Mutating a minibinder against a Parcubacteria four-helix bundle protein

The surface covered by the binder lay mainly along a helix near the C-terminus of the target, a four-helix bundle protein from the Parcubacteria group. It mixed small hydrophobic side chains with polar and charged ones, and extended to a glutamate on a neighbouring helix. The binder, 94 residues long, met it with its first two helices and the loop between them.

Target sequence: MDAQKTANSEKYHERLHRVMDEYVHLVYDVSRSFPKEEQYGATSQLRRASLSIILNYVEGYARQRTAVHKNFLEISYGSLKESSYLTTFACSEKWLLKNDLAHLQVLEGEIGAMLWGILRNM

Starting binder sequence: MTKEERFQKLLKIFVRAVATGNEQGEELAREVLVEALGELLIGESKEEQEEYLERVRERLEEKVDDEGKRKRVMKEVRRELKKELRKRRRERRQ

A model of the two together, with the target as the first chain:
């Protein structure tokens, strides 16, 4: 195997993992200011969805069968879409500022593009 | 967070969106960057405005390889900042 090609693949995985981690931390940071009555509602749902992105990504890479791996990545992608709706909804409710939504959306877009890049080649 | 710190954070976000080809994220990121620039630059000289715009151009040059994209993006930022400053001047007179 070409050592340069292997290192490039590892950099892609590392970058995607870092962006997912960055996103989850940002979600937790911005959701601290959500209304207290949403503690077990939208706040909980958003945090769970955002964690599911990285957790399913990581689980997929622990699996040996390609079909099982792909399924986990598809769940990760679906969780990203759920999280994206919830961050946009939170901004429309004024729980979250436009500046923070811009940051979240940039990270959401990167994650989505990178997951799609993996999925289309599986 | 100071106005300058907010500008620097939003600039990083915007340039990241341009560099990764994220059209939806780029649009919102440009909007909030321009709002931050408007806040910083309202009442300032054209020289000060050009200094900030040059900082945007320099950061794009560092992270975005496509010259055509950089030129398009700078044209959009300049146009929207002009509109933002006109809006803010009208609001101040009222």

All structures and binding outcomes here were computed, with no experimental affinity data behind them.

In the starting model, binder I13 and A17 lay against target V106, while binder L28 rested on target L101 and A102. Salt bridges joined binder R16 to target E22 and E110, and binder E31 and E35 to target K98. Each variant was made from, and compared with, the best design so far, called the reference. Mutated positions always belong to the binder.

1. In silico, L to N at position 10 raised affinity for the target greatly. The leucine, in helix 1, had pressed against target N99, whereas the asparagine only grazed it. A small amide may have suited this polar neighbour better than a hydrophobic side chain, although no new contact accounted for so large a gain. The variant became the reference.

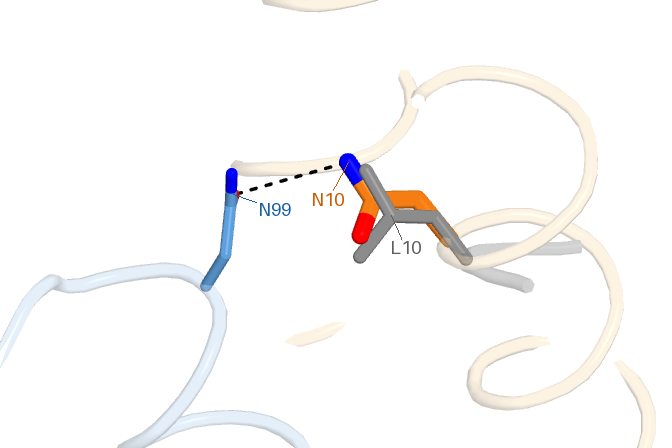
L to N at binder position 10 beside target N99, with the old side chain in gray, the new one in orange and target residues in blue. Only one of the repeated predictions is pictured each time, with dashes for its possible hydrogen bonds; only those that persist from model to model count as bonds in the text.

2. With G to F at position 25 and E to Q at position 35, the modelled complex seemed far more loosely bound. Both sites lay in helix 2, where G25 had skimmed target Q105 and V106 and E35 had formed a salt bridge with target K98. The variant could not be placed reliably on the target. Added bulk or lost charge could each have been responsible, and neither mutation was kept.

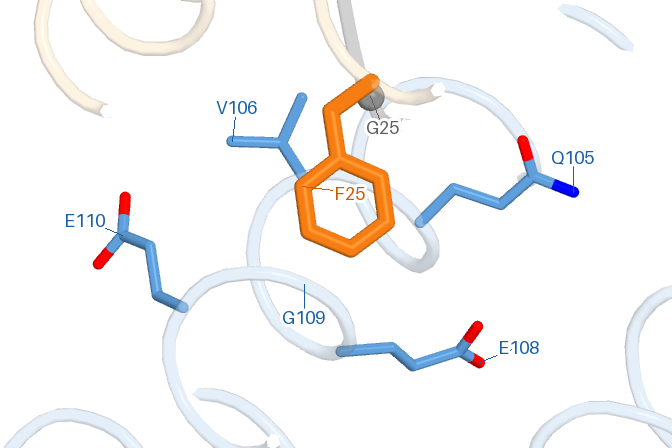
G to F at position 25, with the variant laid onto the earlier design's pose, near target Q105, V106 and G109.

3. The variant with L to N at position 28 and E to W at position 35 showed much poorer predicted binding. L28 had nestled against target K98, L101 and A102, and E35 had paired with the charge of that same lysine. No dependable binding arrangement emerged. Giving up a hydrophobic contact and a salt bridge together plausibly unsettled helix 2, but their shares could not be separated. The reference stood.

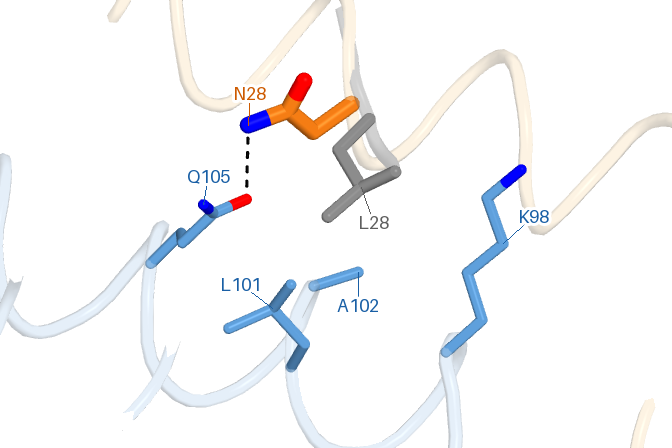
L to N at position 28, with target K98, L101, A102 and Q105.

4. Due to Q to F at position 24, the computed interaction was reinforced. The glutamine, early in helix 2, had made only glancing contact with target S84, Q105 and E108. The phenylalanine settled against Q105, probably because a flat ring can cover the methylene groups of a glutamine side chain. This variant, carrying N10 and F24, became the reference.

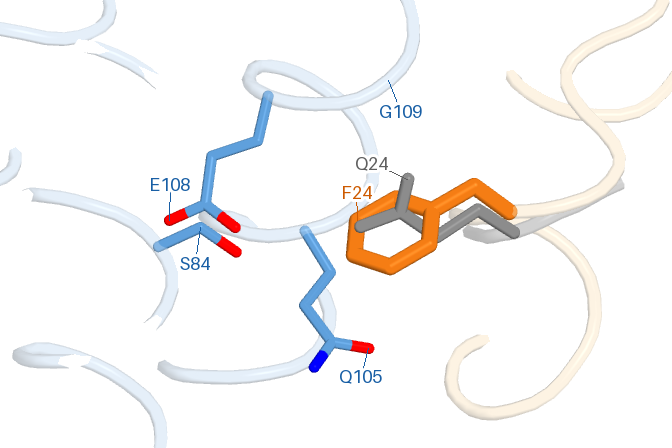
Q to F at position 24, with target S84, Q105 and E108.

5. Changing F to A at position 24 weakened predicted affinity for the target. The alanine scarcely reached target Q105, which supported the idea that the ring's contact was useful. Elsewhere, binder R16 came close to target R15, a potentially repulsive pairing of positive charges. F24 was retained.

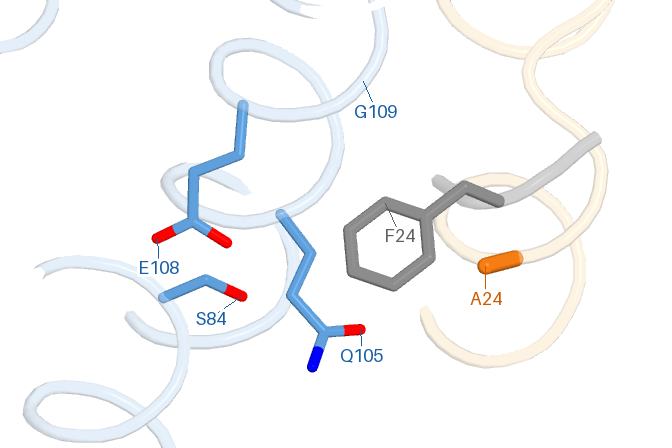
F to A at position 24, with target S84, Q105 and E108.

6. In silico, K to M at position 9 together with L to I at position 28 lowered affinity sharply. Position 9, in helix 1, stayed peripheral, exchanging faint contacts with target D100 and H103 for one with N99. The isoleucine still met target L101 and A102, but touched Q105 in place of K98. Its branching near the backbone may have fitted less well, though the loss of the lysine could also have mattered. Both mutations were discarded.

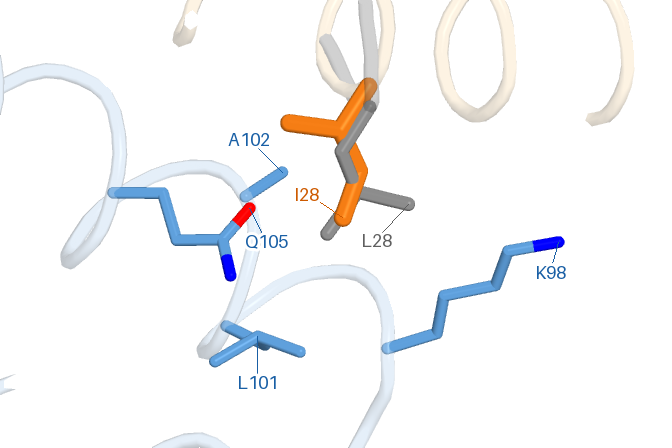
L to I at position 28, with target K98, L101, A102 and Q105.

7. With I to S at position 13 and T to Y at position 20, both in helix 1, the predicted complex seemed much more loosely bound. I13 had covered target H103 and V106, whereas serine offered only a hydrogen bond to H103. The tyrosine kept the threonine's contact with target E110 and also reached target R15. The binder shifted, its R16 no longer lay against E110, and its loop residue N22 lost both a hydrogen bond to the V106 backbone and contact with target G109. Either the smaller residue or the larger one might have caused this, and the reference was unchanged.

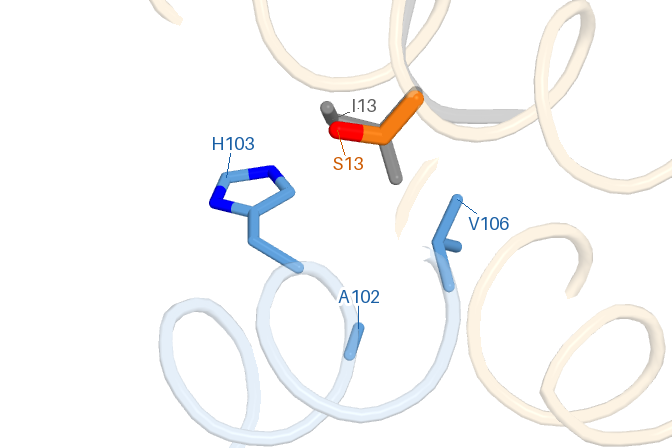
I to S at position 13, with target A102, H103 and V106.

8. The variant with R to K at position 16 showed far poorer computed binding. Lysine at this helix 1 site preserved the salt bridges to target E22 and E110 and the contact with V106. However, it did not lie along E110 as arginine had, and binder V32 parted from target A102. Positive charge alone thus appeared insufficient, perhaps because arginine's broad guanidinium group offers more surface and more hydrogen-bond donors. R16 stayed.

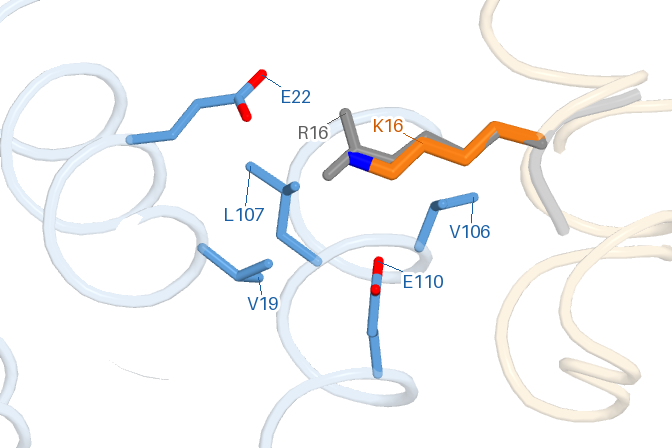
R to K at position 16, with target E22, V106 and E110.

9. Due to L to F at position 28, the modelled interaction was severely undermined. The ring kept the leucine's contacts with target K98, L101 and A102 and added Q105, while binder R16 stopped resting against target E110. Touching more of the target was evidently no guarantee of a better fit, and the ring may have been too bulky for the site. Leucine was kept.

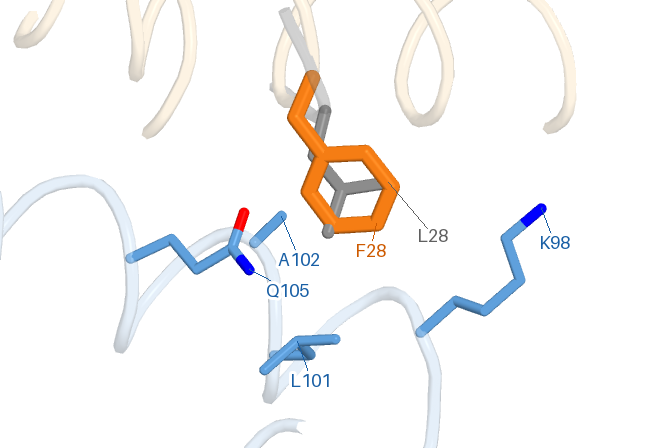
L to F at position 28, with target K98, L101, A102 and Q105.

10. Combining K to H at position 9 with G to A at position 25 weakened predicted affinity greatly. The histidine merely brushed target H103, while the alanine pressed on target Q105 and V106, which glycine had hardly met. Binder A17 lost contact with V106, and binder N22 lost its hold on the V106 backbone and G109. The added methyl group might have pushed the loop away, but this pair alone could not establish that. The variant was set aside.

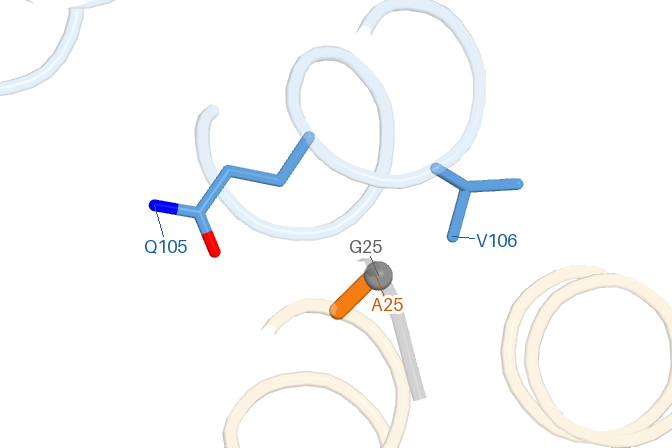
G to A at position 25, with target Q105 and V106.

11. In silico, K to H at position 9 on its own left affinity about the same. The histidine made fuller contact with target H103 than lysine had, while binder T20 lost contact with target E110. Because this mutation was tolerated in the same reference, G to A at position 25 was the likely source of the loss in variant 10. The reference kept K9.

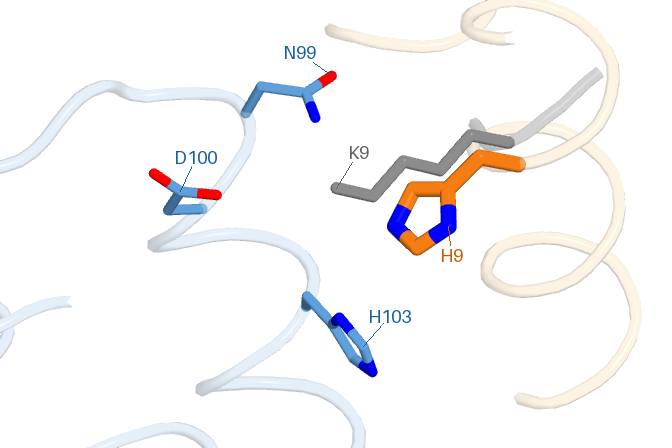
K to H at position 9, with target N99, D100 and H103.

12. With I to Y at position 13 and F to Y at position 24, the predicted complex seemed more tightly bound. Y13 kept the contacts with target H103 and V106 and extended to L107. Y24 remained against target Q105 and added a hydrogen bond to target S84, as its hydroxyl group allowed. Binder R6 now met target N99, binder K9 leaned on H103, and binder N10 hydrogen-bonded to H103, although binder R16 and T20 no longer rested against target E110. Wider hydrophobic coverage and the new hydrogen bonds could both have helped, so neither tyrosine could be credited alone. Both joined N10 in the new reference.

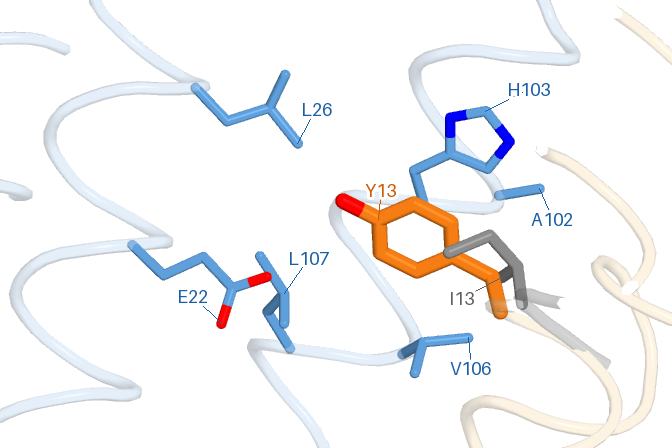
I to Y at position 13, with target H103, V106 and L107.

13. The variant with L to Y at position 28 showed much poorer predicted binding. Leucine had fitted against target K98, L101 and A102, but with tyrosine the binder's placement became uncertain, leaving no new contacts to interpret. Like the phenylalanine result, this suggested that the site had little room for an aromatic ring. The mutation was dropped.

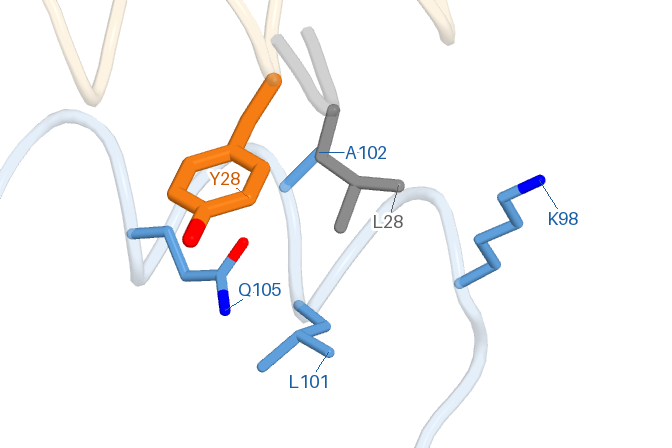
L to Y at position 28, with target K98, L101, A102 and Q105.

14. Due to L to N at position 28, this time made alone, the computed interaction was undermined. The asparagine hydrogen-bonded to target Q105 but gave up the leucine's contacts with K98, L101 and A102, and binder Y24 lost its hydrogen bond to target S84. The polar contact apparently could not repay the loss of a well-fitted hydrophobic side chain. L28 remained.

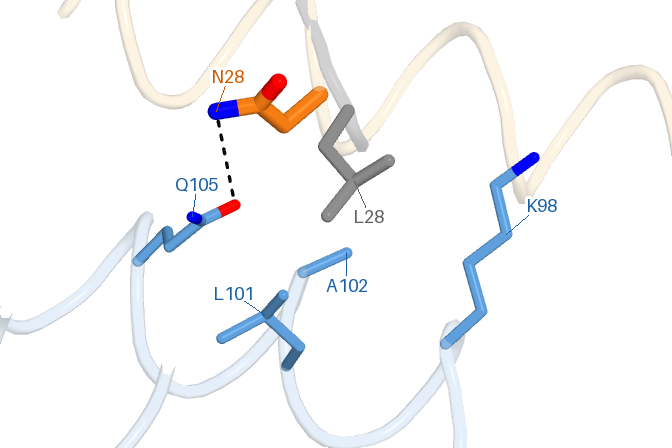
L to N at position 28, with target K98, L101, A102 and Q105.

15. Changing G to F at position 25 by itself weakened predicted affinity greatly. The ring lay across target Q105, V106 and G109, and target E22 gained a salt bridge from binder K12 and a hydrogen bond from binder Y13. However, binder R16 left V106, and binder N22 again lost its backbone hydrogen bond and its contact with G109. The same loop contacts had disappeared with alanine, suggesting that even a small side chain here obstructed close approach. Glycine was retained.

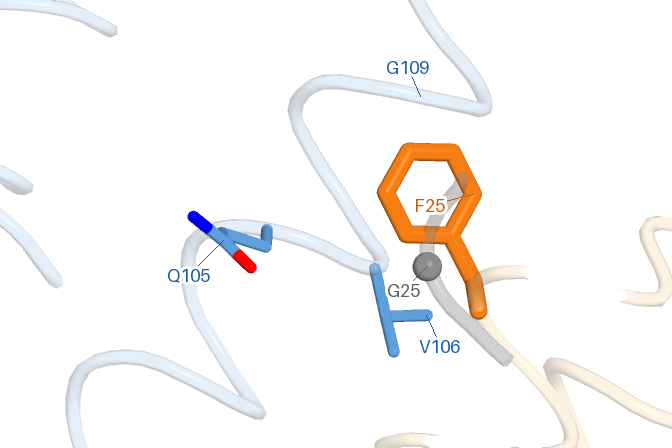
G to F at position 25, with target Q105, V106 and G109.

16. In silico, V to F at position 32 lowered affinity steeply. At this helix 2 site, the ring touched the same target residues as valine: K98, N99 and A102. Elsewhere, binder K12 paired with target E22, binder R16 met target L107, and binder L28 reached target Q105. Yet binder R6 lost target N99, and both R16 and A17 of the binder came away from target V106. The extra bulk probably displaced helix 1 from its seat. The mutation was not adopted.

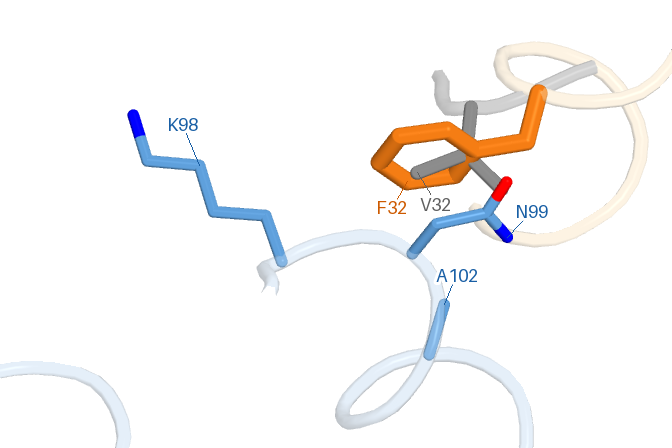
V to F at position 32, with target K98, N99 and A102.

The best design was variant 12, which differed from the start by L to N at position 10, I to Y at position 13 and Q to Y at position 24. Its interface was modelled with confidence, and it was predicted to bind far better than the starting binder.

Final binder sequence: MTKEERFQKNLKYFVRAVATGNEYGEELAREVLVEALGELLIGESKEEQEEYLERVRERLEEKVDDEGKRKRVMKEVRRELKKELRKRRRERRQ

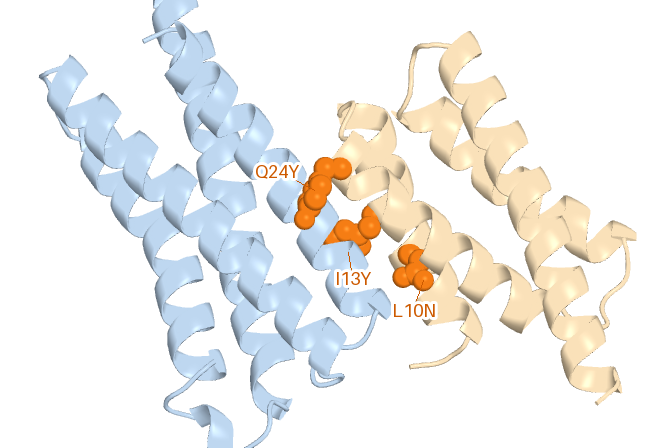
The whole final complex, with the target in pale blue, the binder in pale orange and the side chains that differ from the start as orange spheres.

On binder helix 1, the predictions favored a small polar residue at position 10, where asparagine finally hydrogen-bonded to target N99 and H103. They favored arginine over lysine at position 16, bridging target E22 and E110. A large side chain covering target H103, V106 and L107 appeared to suit position 13, although tyrosine there was tested only alongside tyrosine at position 24.

On helix 2, they favored an aromatic ring at position 24 against target Q105, and glycine at position 25, which seemed to let binder N22 reach the backbone of target V106. Leucine at position 28 and valine at position 32 suited the patch around target A102. Binder E31 and E35 supplied salt bridges to target K98, though neither was tested alone. The changes to avoid, by these predictions, were a side chain at position 25, a polar residue at position 28, and aromatic bulk at position 28 or 32, even where they created new contacts.